Redesigning a nanobody against an FHA domain-containing protein

The target is an FHA domain-containing protein from Cytophagales.

Target sequence: MKIVTVGRSAENNIILFDDKVSGKHASLTLTNNDEYYVQDFNSTNGTYVNDHKISNEPFRLMPQDVVKVGQTIIPWQTYLSESFKPQDTFTIKQSAEEEN

Starting nanobody, numbered sequentially along the chain: QVQLQESGGGLVQPGGSLRLSCAASGLTSSIAAMGWFRQAPGKEREFVAMIFRSDGFTDYADSVKGRFTISRDNGKNTVYLQMDSLKPEDTAVYYCAAVDRSRRIIIDRNGFDSWGQGTQVTVSS

This is the structural model for those sequences.
């Protein structure tokens, strides 16, 4: 199961520089059964699949579907491919030890 | 094309405050966001804070929320990091970074295009 987060906040896997995008806007999911989903996290301006606004429930994507977040069309198929491995900058360890 | 210069680092006691500045020059109209990263000795560089040029949207690492504040001047070419309630764990070289506005999407925090030389912050009693 693969989850890719999308938004303006730097905690997302995919960071959008789009002022119509919420900090935590949406997520993309590839299930173990090779099903694709997008879920909107109650964003201010919504998530659109083929120009239709989706709800905050998981929406099943087909490979040819066009996903728009804010004003940005995202290449969601690339993000959910097995070869795509976003670097998780959240996993960079913070030091608990400093010297002076 | 964009040059970044940090200033304001130094030595401070635990509980103290510092204010970092980062001045951008060159093709500054191309900046979409500016931010701060830090790197402690022997550690990987980590995200601290960022601010979007267009509307001033800010974001912070959890470790600094409530203690650090990112801001910008009216010209939007200088950003500041106000660091309050400093702890020894905040000791690091602090780097300013910027994202070019032609890049609508970045995959991770390492996608910042321009980096300063860094300014040392040391928190020690």
């Amino acid at each position: 199961m693969k989850i890719v987060t999308v938004g303006r906040s730097a905690e997302n896997n995919i960071i959008l520089f789009d002022d119509k995008v919420s900090g935590k806007h949406a997520s993309l999911t590839l299930t173990n059964n090779d099903e694709y989903y997008v879920q909107d996290f109650n964003s201010t301006n919504g998530t659109y699949v083929n120009d239709h606004k989706i709800s905050n429930e998981p929406f099943r994507l087909m490979p040819q579907d066009v996903v728009k977040v804010g004003q940005t069309i995202i290449p969601w198929q690339t993000y959910l491919s097995e070869s795509f491995k976003p670097q998780d900058t959240f996993t960079i360890k913070q030091s608990a030890e400093e010297e002076n | 094309q964009v040059q970044l210069q940090e200033s304001g680092g130094g030595l401070v006691q635990p509980g103290g405050s510092l204010r970092l500045s980062c001045a951008a020059s060159g093709l500054t109209s191309s900046i979409a966001a500016m931010g701060w990263f830090r790197q402690a000795p022997g550690k990987e560089r980590e995200f601290v804070a960022m601010i979007f040029r267009s509307d001033g949207f800010t974001d912070y690492a959890d470790s600094v929320k409530g203690r650090f504040t990112i801001s910008r001047d009216n010209g939007k070419n200088t950003v500041y990091l106000q660091m309050d309630s400093l702890k020894p764990e905040d000791t690091a070289v602090y780097y300013c970074a910027a994202v070019d506005r032609s890049r609508r999407i970045i995959i991770d925090r390492n996608g910042f295009d321009s980096w300063g030389q860094g300014t040392q912050v040391t928190v020690s009693s």

All the structures and binding effects here are computed rather than measured.

Step 1. We change the binder's F to W at position 57 in CDR2, and V to H at position 99 in CDR3. The pair is predicted to bind more tightly. F57 rests only against target R8, whereas the broader tryptophan also reaches target S9 and G23, plausibly covering those loops better. H99 lies against target F17 as valine did, now with an aromatic ring. The pose shifts, and we cannot divide the credit, but both replacements go forward.

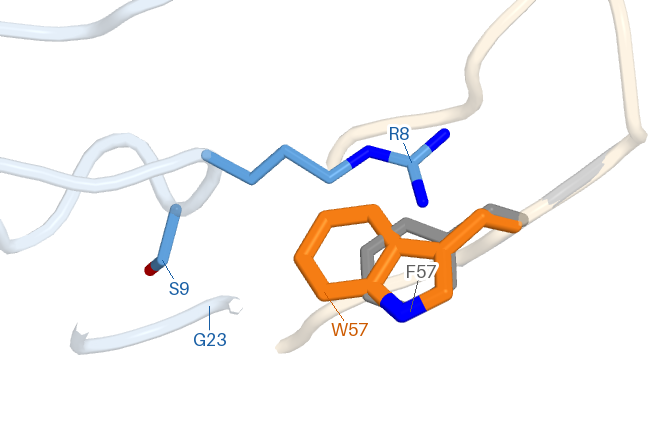
F to W at position 57 beside target R8, S9 and G23, old binder overlaid on the new pose, with the old side chain gray, the new one orange and target residues blue. Dashes in these pictures mark polar contacts in a single prediction; the text counts only contacts that most of the models share.

Step 2. Next come D to W at position 59 in CDR2 and R to D at position 109 in CDR3. By the model, this variant is far less likely to bind, and it finds no reliable pose. Binder D59 had hydrogen-bonded to target S9, despite sitting near the negative E11, and binder R109 had leaned on target P86. Added bulk or the charge reversal could be responsible; we keep neither.

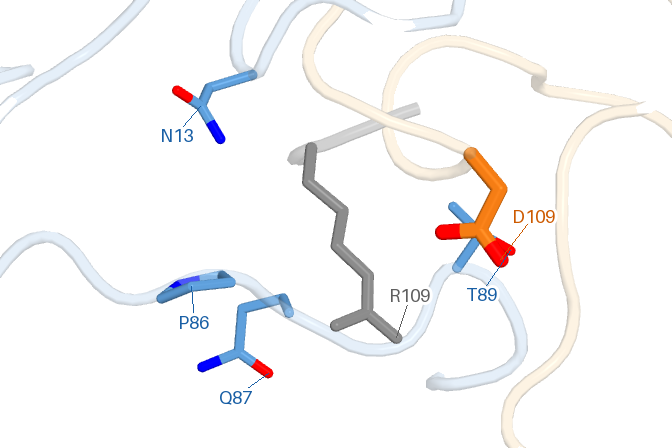
R to D at position 109, overlaid on the earlier pose, with target N13, P86, Q87 and T89.

Step 3. In CDR3 we replace I with G at position 106 and I with T at position 107. Together they are expected to help. Binder I106 only grazes target I14, I107 has no lasting contact, and neither new residue holds on to the target. The pose moves, however, and binder R101 gains a hydrogen bond to the backbone of target F17. Smaller side chains may let the loop settle differently. This becomes the best design so far.

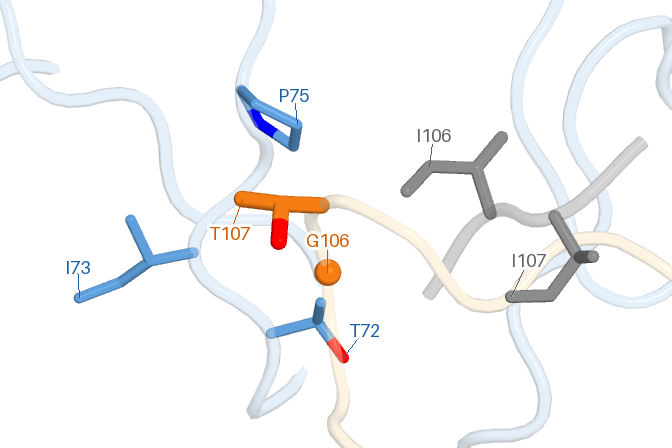
I to G at position 106 and I to T at position 107, old binder overlaid on the new pose, with target T72, I73 and P75.

Step 4. We try W to Y at position 57 and H to V at position 99. Predicted binding is much weaker. Tyrosine keeps target R8 but gives up S9 and G23, while valine still meets target F17. As the binder shifts, its S54 loses a hydrogen bond to target D19, and its R101 loses the bond to F17. The smaller ring's reduced reach is one possible cause. W57 and H99 stay.

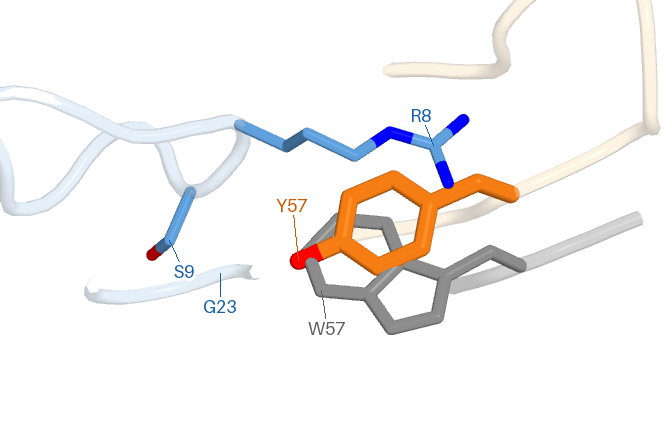
W to Y at position 57, with target R8, S9 and G23.

Step 5. Both replacements are in CDR3: T to S at position 107 and F to D at position 112. They are computed to be strongly unfavorable. Position 107 goes from no stable contact to a light brush with target P75. The clearer change is at binder 112, where phenylalanine sits against target F17 and aspartate makes no lasting contact. A charged carboxylate is probably a poor neighbor for that nonpolar ring. We discard the pair.

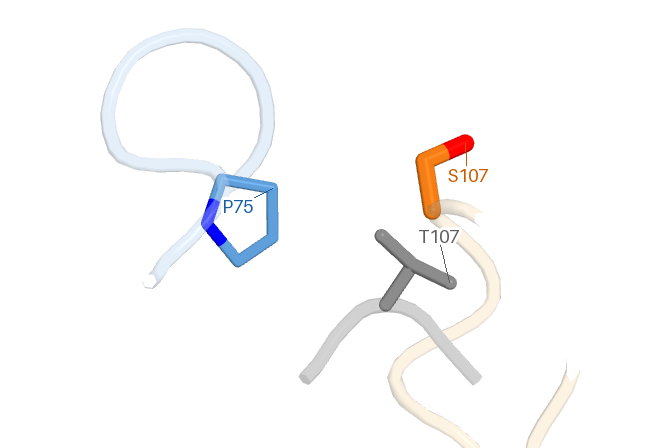
T to S at position 107, with target P75.

Step 6. We change F to Y at position 52 in CDR2, and F to Y at position 112. The variant is far less likely to bind, by the model, which cannot place it with confidence. Binder F52 had nestled among target R8, F17 and D19, with F112 also against F17. Each tyrosine adds only a hydroxyl, which needs room and a polar partner, so perhaps one or both sites cannot accommodate it. Both phenylalanines remain.

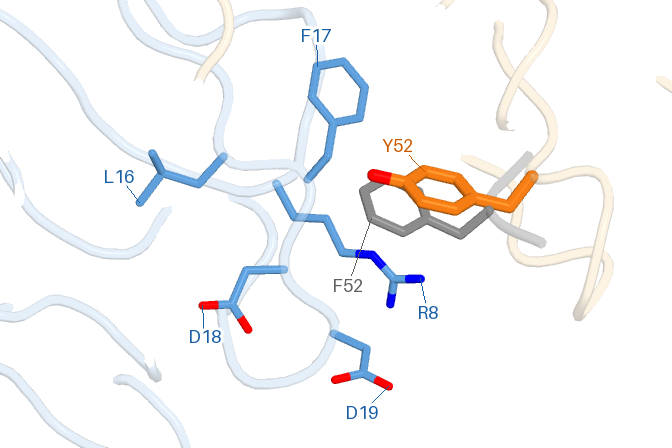
F to Y at position 52, with target R8, L16, F17, D18 and D19.

Step 7. Now we take F to A at position 52 and R to K at position 109. This is expected to hurt considerably. Alanine scarcely reaches target R8 and abandons F17 and D19, and nearby binder S54 loses its hydrogen bond to D19. Binder R109 had only skimmed target K93, and lysine has no firm contact. The missing ring seems the likelier explanation, and neither change is kept.

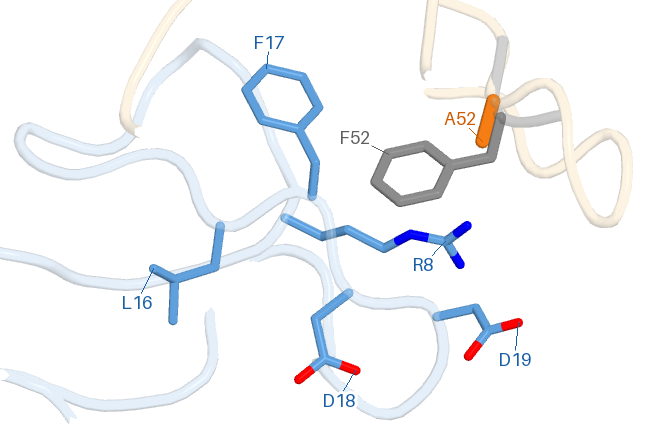
F to A at position 52, with target R8, L16, F17, D18 and D19.

Step 8. We pair F to Y at position 52 with F to M at position 112. The design is predicted to bind much more weakly. Tyrosine keeps target R8 and F17 and hydrogen-bonds to the R8 backbone, but leaves D19. Flexible methionine hardly meets F17, and in the shifted pose binder M50 comes away from target S9 and A10. The new hydrogen bond apparently cannot repay the lost packing, so we drop this variant.

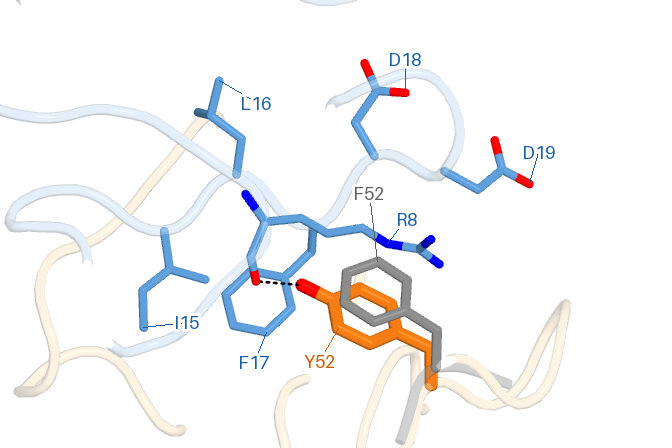
F to Y at position 52, with target R8, I15, L16, F17, D18 and D19.

Step 9. We make H to V at position 99 and T to I at position 107, restoring the starting residues. The computed effect is very unfavorable. Valine still touches target F17, and isoleucine just grazes target I14. Elsewhere, binder F112 slips off F17, and framework F47 leaves target E11. These positions may matter through how they arrange the loop. We retain H99 and T107.

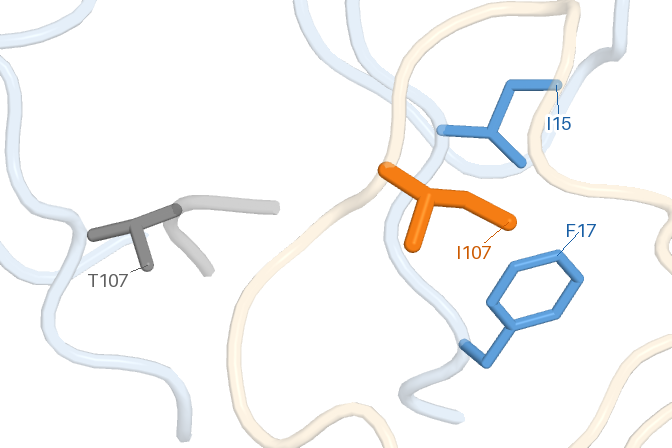
T to I at position 107, old binder overlaid on the new pose, with target I15 and F17.

Step 10. Here it is W to F at position 57, with D to S at position 100 in CDR3. Binding is predicted to weaken. Binder position 100 has no persistent contact in either form. Phenylalanine, like tyrosine earlier, covers target R8 but misses S9 and G23, and the bond from binder R101 to target F17 disappears. That supports a preference for the larger ring, without isolating it. The best design so far stands.

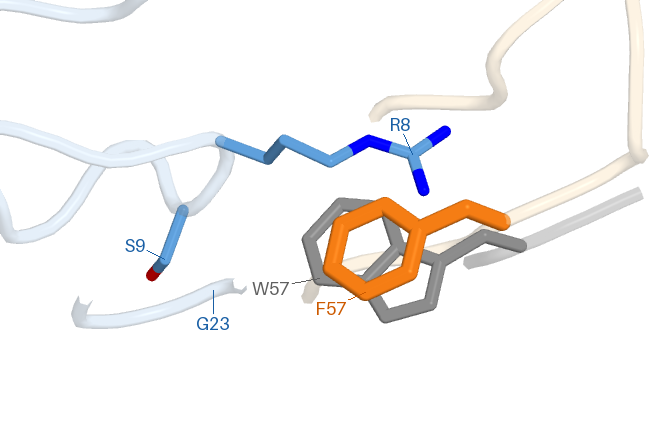
W to F at position 57, with target R8, S9 and G23.

Step 11. In CDR3 we change T to E at position 107 and D to F at position 113. The model finds binding far less likely and offers no dependable pose. Binder T107 had no regular partner, while D113 lay against target K93. Phenylalanine removes a negative charge beside that lysine, which might matter, but without a pose the explanation stays open. We set both aside.

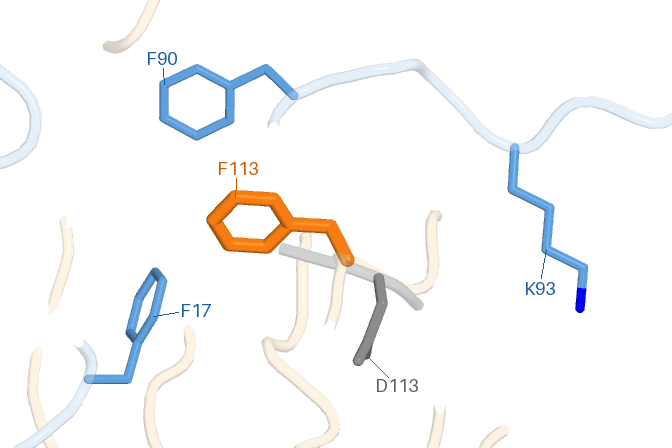
D to F at position 113, with target F17, F90 and K93.

Step 12. We replace D with E at position 59 and D with L at position 113. The combination is expected to hurt a great deal. Glutamate keeps the hydrogen bond to target S9, packs against it and bonds to the A10 backbone, but brings its charge near target E11. Leucine loses target K93, and binder W57 leaves target G23. Repulsion and lost contacts may outweigh the gains. Both aspartates stay.

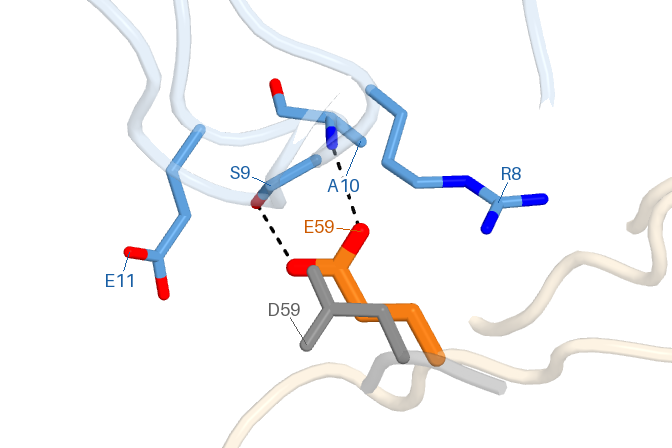
D to E at position 59, with target R8, S9, A10 and E11.

Step 13. We try I to P at position 105 and R to H at position 109, both in CDR3. Tighter binding is predicted. Neither isoleucine nor proline makes a stable contact, and histidine gives up arginine's faint touch on target K93. The pose shifts, but the contacts do not explain the gain. Proline might restrain the loop, or less positive charge near K93 might help. We carry both forward in the best design so far.

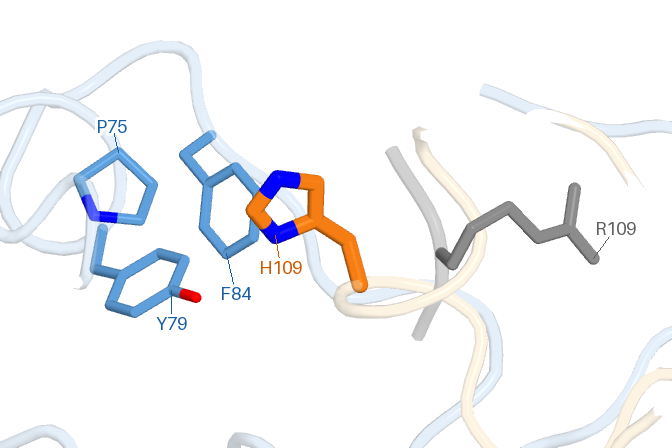
R to H at position 109, old binder overlaid on the new pose, with target P75, Y79 and F84.

Step 14. We combine A to N at position 32 in CDR1 with H to V at position 99. Binding becomes far less likely, by the model, and no trustworthy pose emerges. Both binder A32 and H99 had sat against target F17. Asparagine may be too large or polar there, and valine at 99 has accompanied earlier setbacks, though never alone. We keep neither replacement.

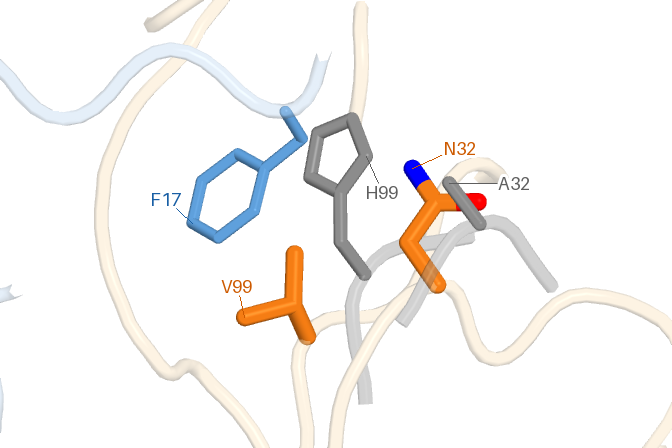
A to N at position 32 and H to V at position 99, with target F17.

Step 15. The replacements are F to Y at position 52 and H to V at position 109. They are computed to be highly unfavorable. Tyrosine hydrogen-bonds to the backbone of target R8 and L16 and keeps R8 and F17, but loses phenylalanine's packing against D18 and D19. Valine, unlike histidine, reaches target I14 and L16. Tyrosine has now fared badly with different partners, suggesting that its hydroxyl pulls the ring out of place. F52 and H109 remain.

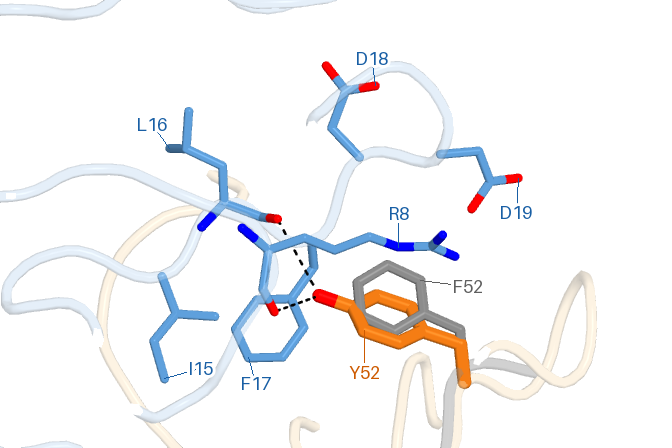
F to Y at position 52, with target R8, I15, L16, F17, D18 and D19.

Step 16. In CDR3 we take R to G at position 104 and D to V at position 108. The result is predicted to bind more weakly. Neither old residue has a lasting contact, nor does glycine, while valine picks up target T78. The shifted pose brings framework E44 near target D88, both negative. That repulsion, or a looser loop, could contribute. We leave the pair behind.

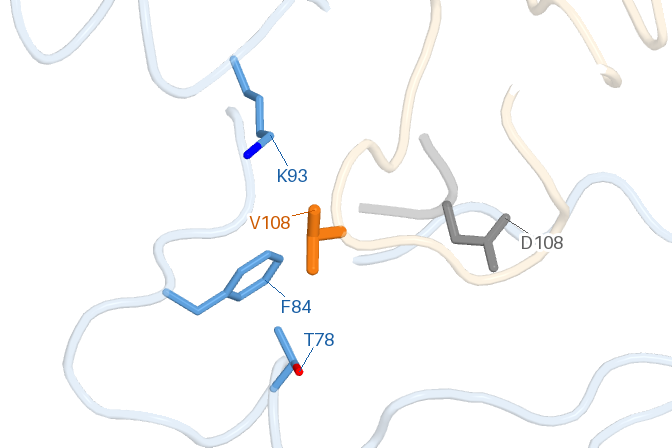
D to V at position 108, old binder overlaid on the new pose, with target T78, F84 and K93.

Step 17. We change R to Y at position 101 and R to P at position 103, again in CDR3. This is expected to hurt. Binder R101 hydrogen-bonds to the backbone of target F17, and tyrosine offers no stable contact in return. Position 103 has no regular partner either way. The lost bond is the simplest explanation, although proline could also distort the loop. We keep both arginines.

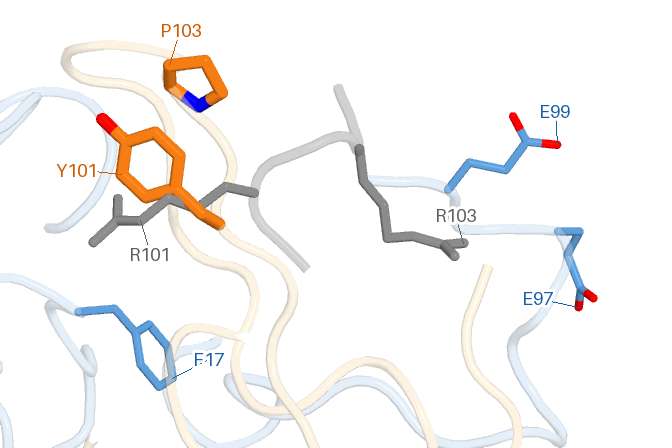
R to Y at position 101 and R to P at position 103, with target F17, E97 and E99.

The best design overall comes from step 13, carrying W57, H99, P105, G106, T107 and H109. It is predicted to bind much more tightly than the start, with moderate confidence in the modelled interface.

Final sequence: QVQLQESGGGLVQPGGSLRLSCAASGLTSSIAAMGWFRQAPGKEREFVAMIFRSDGWTDYADSVKGRFTISRDNGKNTVYLQMDSLKPEDTAVYYCAAHDRSRRPGTDHNGFDSWGQGTQVTVSS

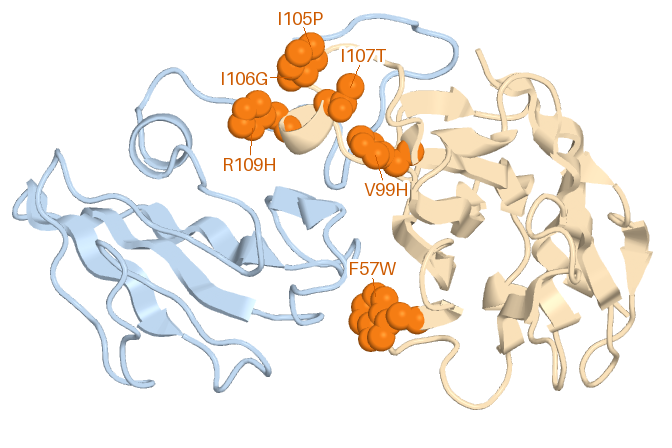
The final complex, target pale blue and binder pale orange, with side chains that differ from the start as orange spheres.

So what does this target want? The predictions favor surrounding its F17, which sits on a strand, with small residues at binder 32 and 33, rings at 52, 99 and 112, and R101 bonding to its backbone. For the target loops, they favor F52 spanning R8, D18 and D19, with broad W57 across R8, S9 and G23. Binder F47 and M50 cover target A10, while polar S54, D55 and D59 pair with target D19, R8 and S9, respectively.

The predictions also favor proline, glycine and threonine at binder 105 to 107 over the starting isoleucines, although these make no lasting contacts. They argue against tyrosine or alanine at 52, smaller rings at 57, valine at 99, longer side chains at 59, and giving up F112 or D113. Because replacements always come in pairs, each preference is an inference. Above all, the predictions favor preserving the packing around target R8 and F17, even over gaining an extra hydrogen bond.